The target was a bacterial CheW-like domain-containing protein. Its binding site combined strands and loops, with nonpolar side chains lying beside several basic ones.

Target sequence: MLVLIFYLGDTMYTMKCERVREVAPMVKLKQVPHAPACFAGLFNYRGQVVPVVDLRQLIQGRPCEMRLSTRIILVDYLKEDKTPGVIGLMAERVTDAVRKSGDAFVSPGLRMPETPYLGGFVMQGNDMIQYIDLDLLRGKLQFLPMAEGGQDVPDQD

Starting design, a 94-residue minibinder: PSKVDEQLDDIYLEMLEFQEDVIDENGEHLQGVTVNNYKKVMSKFLSKEDVDKILKINLKLGHVRIIGKYVIYGKLKDDDKMFAIIREFLEKQQ

This is the structural model for those sequences.
Amino acid sequence: MLVLIFYLGDTMYTMKCERVREVAPMVKLKQVPHAPACFAGLFNYRGQVVPVVDLRQLIQGRPCEMRLSTRIILVDYLKEDKTPGVIGLMAERVTDAVRKSGDAFVSPGLRMPETPYLGGFVMQGNDMIQYIDLDLLRGKLQFLPMAEGGQDVPDQD
Amino acid sequence: PSKVDEQLDDIYLEMLEFQEDVIDENGEHLQGVTVNNYKKVMSKFLSKEDVDKILKINLKLGHVRIIGKYVIYGKLKDDDKMFAIIREFLEKQQ
Repeated sequence: MLVLIFYLGDTMYTMKCERVREVAPMVKLKQVPHAPACFAGLFNYRGQVVPVVDLRQLIQGRPCEMRLSTRIILVDYLKEDKTPGVIGLMAERVTDAVRKSGDAFVSPGLRMPETPYLGGFVMQGNDMIQYIDLDLLRGKLQFLPMAEGGQDVPDQD
Repeated sequence: PSKVDEQLDDIYLEMLEFQEDVIDENGEHLQGVTVNNYKKVMSKFLSKEDVDKILKINLKLGHVRIIGKYVIYGKLKDDDKMFAIIREFLEKQQ
């Protein structure tokens, strides 16, 4: 199983690659008035308007630093009505994908009601890397105005 | 981070501030800056001669395109190739 490793500040995070379309450089985002702080903006991705969430702002309460290494991770998700959508996740220093066995995924059984998507970890040697569950993350994004937008996802392939 | 890394970040941020959505002849949305703004940003860090050379090299190698008055870069692919050429010239100044 492939996972993507990235940073928010000095802390390592990971997510499963199966939902990742691509990792793109930053582009200028269209700002939306009155949007939550974690909403970084909108941009046109292959003819489709895609919302971008600043993961550092969402998880750590401060924005990503804007550097040449800052990236948008484009992920597939299912909207509330079960139609496909695409969302951008802003992160710092995205590395190459790493192969992990299913045994590397660990859930200590702790539940944090405000951050359910942070309940698991991926083992790397003796280290535990914070895992982000994209399905549970989607639940948090559903109350953001643009996450409920009438997005169409045309056949990309 | 090296001094060159900081210069690259500064160039990147200033170009991002000037970035515009550019629609090509096929209706595709691309990202670019005007040639004038590109040269304005680059000239803060590099000689006018080197700015012209870098643009020529990146055009020849296909890392950037010219559409009208715009230098097109930052399409949603790994496009660090443009900045690798810029880095090379910045390193020669050290």

The site comprised three target segments: E22 to K28, the region from F43 to G47, and the M66 to L68 loop with nearby R71. The binder met them mainly through helix 1, the loop after it, strand 2 and helix 4. All structures and binding outcomes here were computed, not measured. Each mutant was made from the best design so far, called the template, and compared with it.

## Mutant 1: D9Y

D9Y was predicted to destabilize the complex greatly. In helix 1, D9 had formed a salt bridge with target R67 and a hydrogen bond to the backbone of target L68. The mutant could not be placed reliably, perhaps because a bulky, neutral tyrosine could not replace that compact acid. The template kept D9.

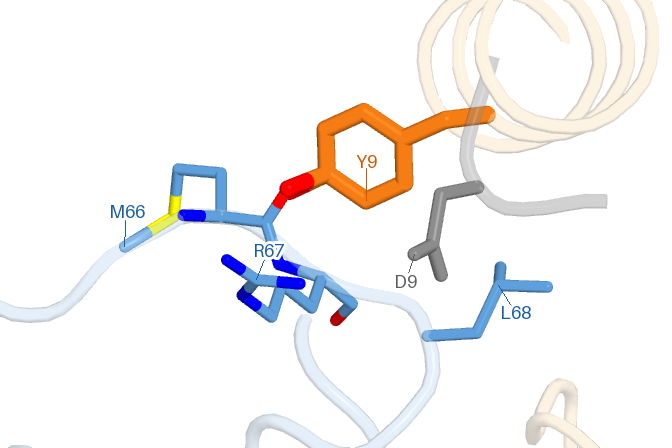
D9Y beside target M66, R67 and L68, with the old side chain gray, the new one orange and target residues blue. In every panel, a dashed line is a polar contact in that particular model; only those that persist from model to model count as bonds in the text.

## Mutant 2: H29N + K77I

With H29N + K77I, modelled binding remained about level with the template. In strand 2, asparagine lay against target N44 as histidine had, and added a hydrogen bond to its backbone. In helix 4, lysine and isoleucine alike only grazed target P25. Neither change was kept.

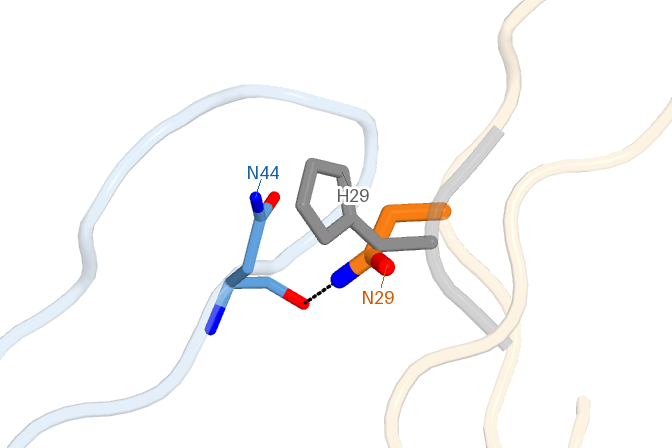
H29N beside target N44.

## Mutant 3: L16Y + E17I

For L16Y + E17I, predicted binding was far lower. In helix 1, L16 had rested on target V27 and K28, while E17 made a backbone hydrogen bond to that lysine. No dependable binding arrangement emerged. Tyrosine may have crowded the interface, but the two changes were not separated, and both were discarded.

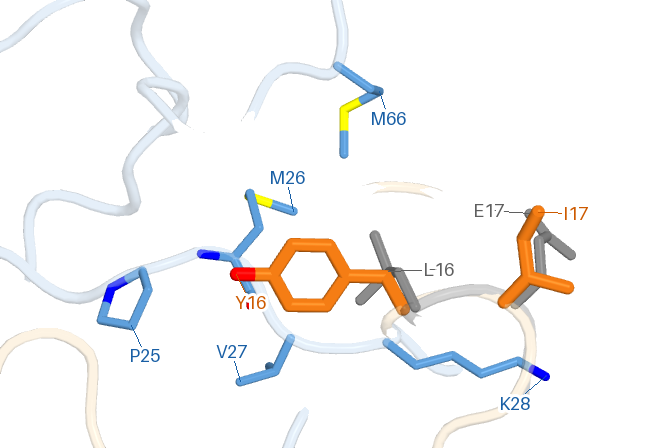
L16Y + E17I laid onto the template's pose, with target P25 to K28 and M66.

## Mutant 4: Y12Q

With Y12Q, binding held about steady in the model. The helix 1 tyrosine had contacted target M26, R67 and L68. Glutamine retained the R67 contact and hydrogen-bonded to the L68 backbone, with the binder sitting differently. That rearrangement may have offset the lost ring packing. The template stayed as it was.

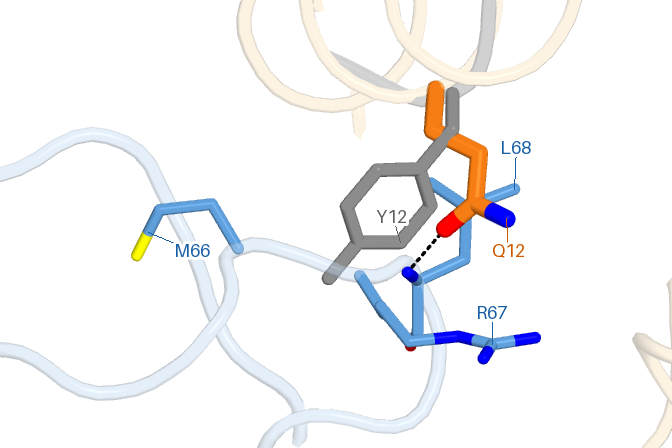
Y12Q with the old binder laid onto the new pose, beside target M66, R67 and L68.

## Mutant 5: Y12F

The Y12F mutant was predicted to bind more tightly than the template. Phenylalanine touched the same target residues, M26, R67 and L68, so the contacts alone did not explain the gain. Plausibly, this largely nonpolar patch preferred a ring with no hydroxyl to pull out of water. This mutant became the template.

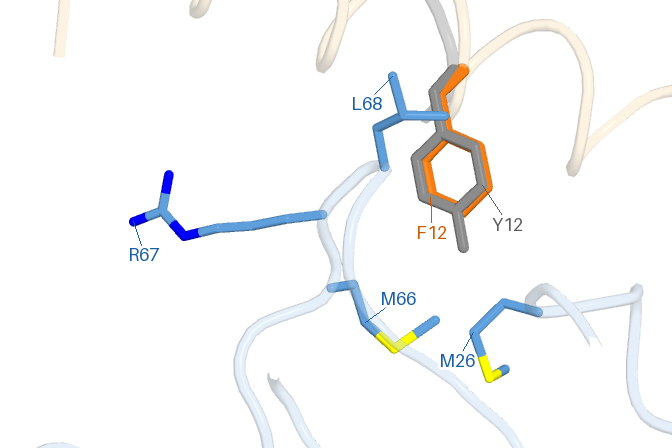
Y12F beside target M26, M66, R67 and L68.

## Mutant 6: K75L + D79V

After K75L + D79V, the binder was expected to bind far more tightly. Loop residue 75 had skimmed target P25 and now also brushed E22, A24 and R46. In helix 4, valine sat against target P25 as aspartate had. Elsewhere, binder L16 gained contact with target M26, binder H29 gained a hydrogen bond to target N44, and binder L76 lost contact with target A24.

Replacing charges with nonpolar groups probably suited the surface around the proline, although neither change was tested alone. Both were carried forward.

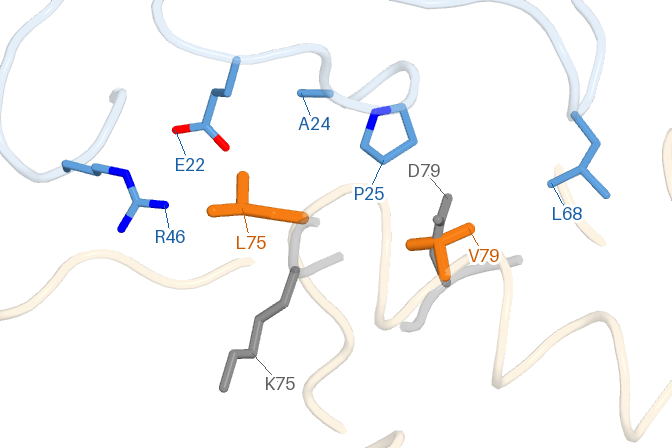
K75L + D79V with target E22, A24, P25, R46 and L68.

## Mutant 7: H29S + L76M

H29S + L76M left the computed stability of the complex essentially unchanged. Serine preserved the hydrogen bond to target N44 but lost histidine's packing against N44 and G47. In helix 4, L76 had leaned on target V23 and R71, whereas methionine found no lasting partner. Why these losses cost so little was unclear. Neither change was adopted.

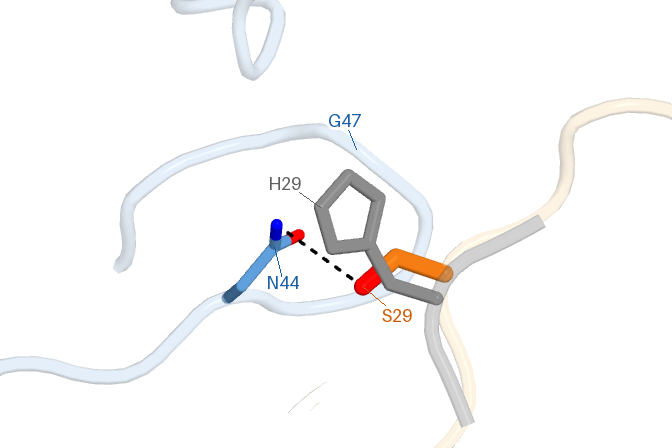
H29S beside target N44 and G47.

## Mutant 8: D80E

Relative to the template, D80E made little difference to predicted binding. Both acids formed a salt bridge from helix 4 to target R71, suggesting that the flexible arginine could accommodate the extra methylene. The template retained D80.

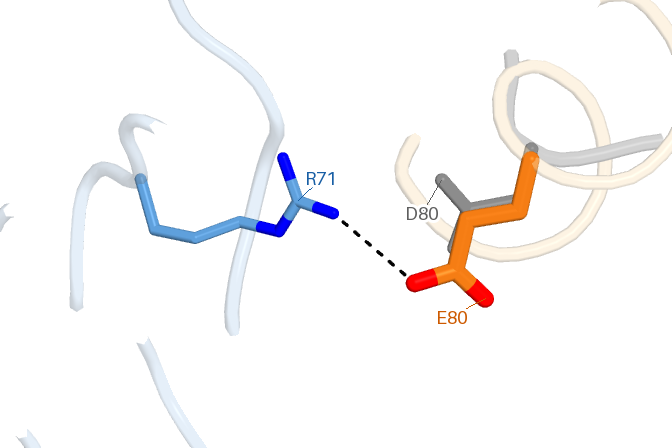
D80E beside target R71.

## Mutant 9: L75W

For L75W, modelled binding was about steady. Leucine had made only glancing contacts from its loop, while tryptophan settled against target A24, P25, F43 and Y45. The added packing brought no clear benefit, for reasons the contacts did not reveal. L75 stayed.

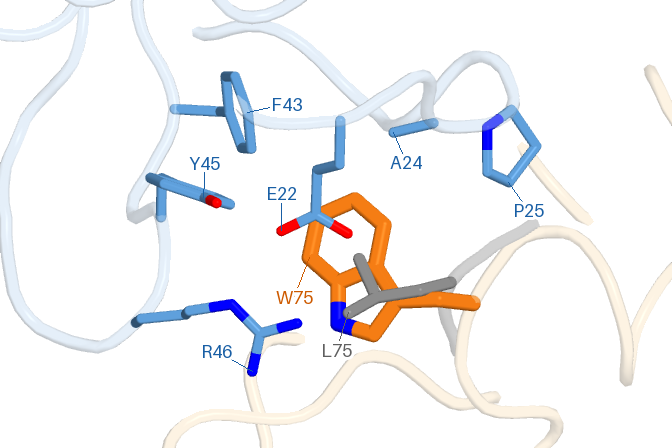
L75W with target E22, A24, P25, F43, Y45 and R46.

## Mutant 10: V79E

With V79E, binding dropped in the model. Glutamate still lay against target P25, but binder L16 lost contact with target M26 and binder H29 lost its hydrogen bond to target N44. Both interactions had appeared with K75L + D79V. An acid at position 79 thus seemed poorly suited to the proline ring, which offered no compensating charge. The template kept V79.

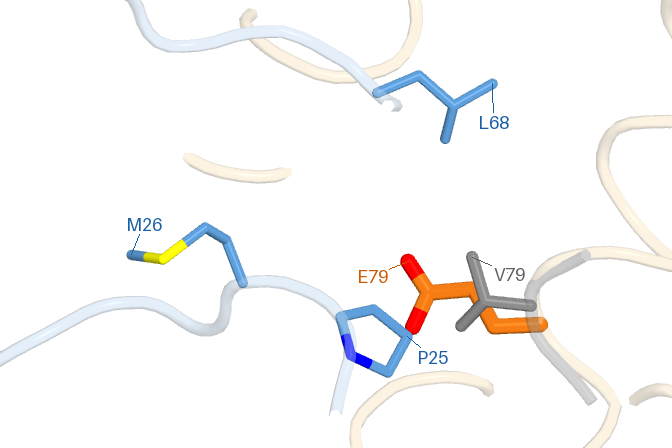
V79E beside target P25, M26 and L68.

## Mutant 11: Q19L

The Q19L mutant was predicted to bind less tightly than the template. From the loop after helix 1, glutamine had touched target V27 and K28 and hydrogen-bonded to the K28 backbone. Leucine kept only the K28 packing, and binder L16 lost target M26. Binder Q31 picked up both packing and a backbone hydrogen bond with target K28, apparently too little to make up for the missing amide. Q19 was retained.

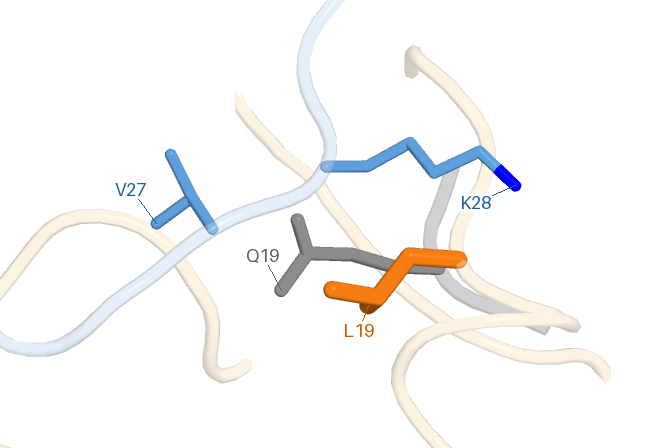
Q19L beside target V27 and K28.

## Mutant 12: L16I

After L16I, the binder was expected to bind much as before. Isoleucine met target M26, V27 and K28 just as leucine had, suggesting that branching mattered little for an aliphatic side chain of this size. The change was not kept.

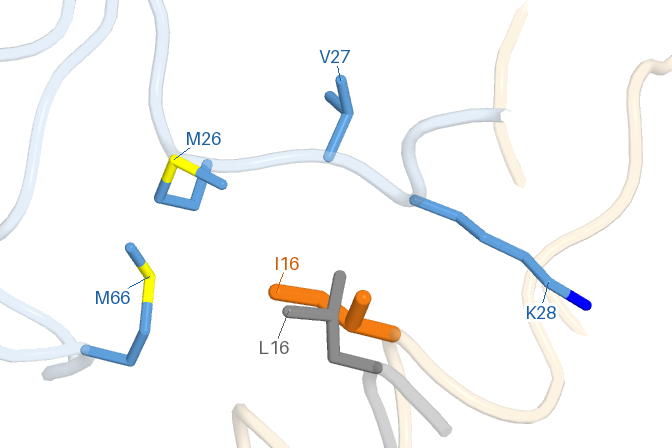
L16I with target M26, V27, K28 and M66.

## Mutant 13: K39R

K39R left the complex about as stable as before, by prediction. This helix 2 position kept its positive charge, and neither side chain engaged the target consistently. The template kept K39.

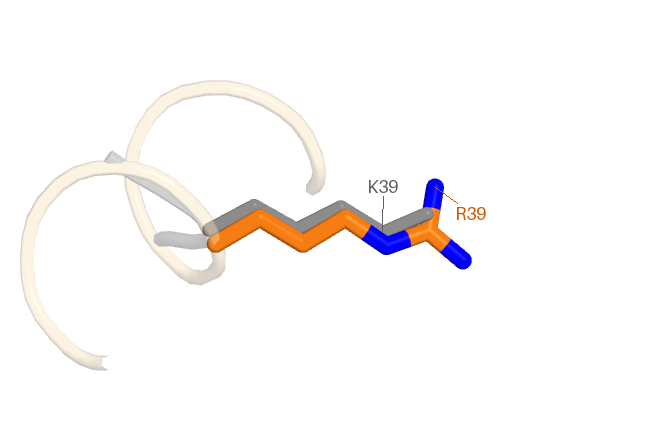
K39R, with no target residue near enough to be drawn.

## Mutant 14: E17D

With E17D, computed binding stayed close to that of the template. The backbone hydrogen bond to target K28 survived, probably because it did not depend on the length of the acidic side chain. E17 stayed.

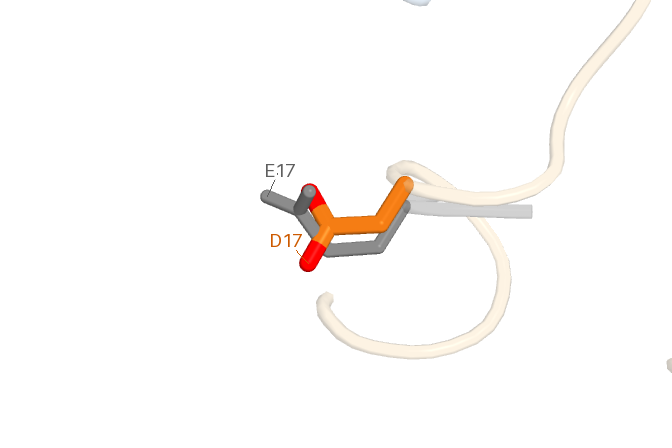
E17D, with no target residue close enough to appear.

## Mutant 15: Y73Q

For Y73Q, predicted binding was higher. The loop tyrosine had made no sustained contact with the target, whereas glutamine rested against target P25. Binder F12 meanwhile lost its contact with target R67. The slimmer, more flexible side chain may have fitted beside the proline where the ring could not. This mutant became the template.

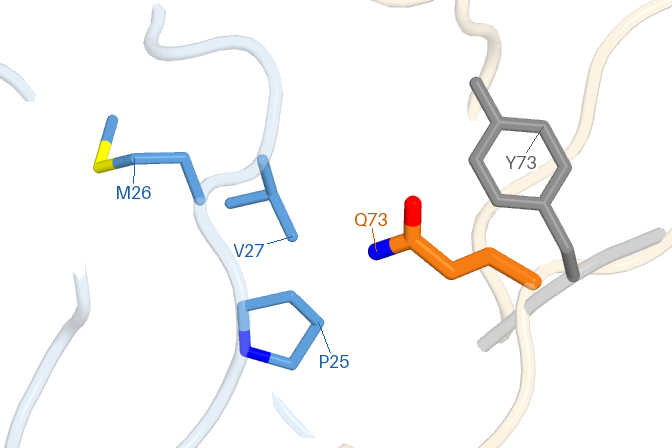
Y73Q beside target P25, M26 and V27.

## Mutant 16: L16W + L76W

With L16W + L76W, binding fell sharply in the model. W16 kept leucine's contacts with target M26, V27 and K28, reached M66 and hydrogen-bonded to the V27 backbone. W76 kept target P25 but exchanged V23 and R71 for E22, A24, F43, Y45 and L74.

Binder F12 regained target R67. However, binder L13 and Q19 lost their packing against target M66 and K28 respectively, and binder Q31 lost its hydrogen bond to the target N44 backbone. The large rings may have displaced their neighbors, though neither could be blamed alone. Both changes were discarded.

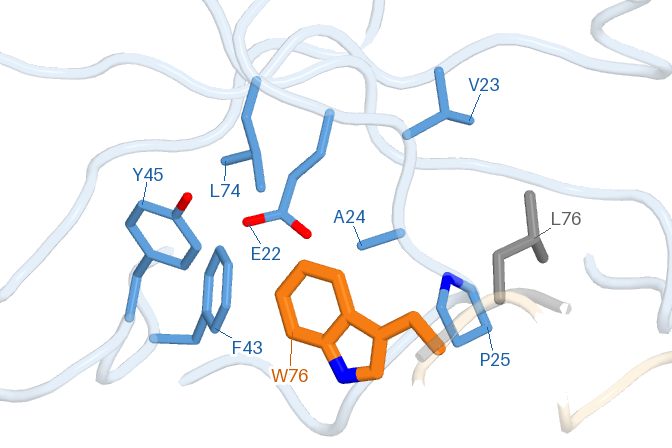
L76W with target E22 to P25, F43, Y45 and L74.

## The best design

The best design was mutant 15, carrying Y12F + Y73Q + K75L + D79V. It was predicted to bind far better than the starting design, and its interface was modelled with confidence.

Final sequence: PSKVDEQLDDIFLEMLEFQEDVIDENGEHLQGVTVNNYKKVMSKFLSKEDVDKILKINLKLGHVRIIGKYVIQGLLKDVDKMFAIIREFLEKQQ

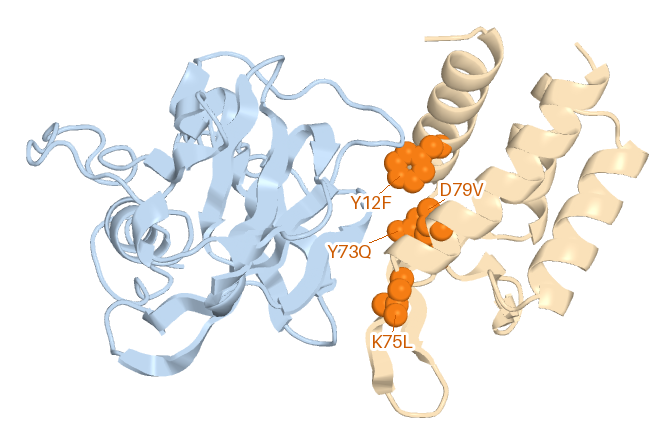
The whole final complex, with the target pale blue, the binder pale orange and side chains that differ from the start as orange spheres.

## What the predictions favored

Along binder helix 1, the predictions favored aspartate at 9 facing target R67, phenylalanine at 12 against target M26 and L68, and leucine or isoleucine at 16 over target M26 to K28. Just beyond, glutamine at 19 was preferred for a position that bonded to the target backbone. Binder L13 and F83 covered target M66 and L68 but were never varied.

Around target P25, they favored glutamine at 73 and the nonpolar pairing of leucine at 75 with valine at 79. Either acid served at 80 opposite target R71, and several polar side chains appeared acceptable at 29 opposite target N44.

The choices to avoid were tyrosine at 9, leucine at 19, an acid at 79 and probably a large aromatic at 16, although that was only tested alongside other changes. Overall, the predictions favored moderately sized nonpolar side chains on the target's nonpolar patches, with acids facing R67 and R71 and polar groups meeting its exposed backbone.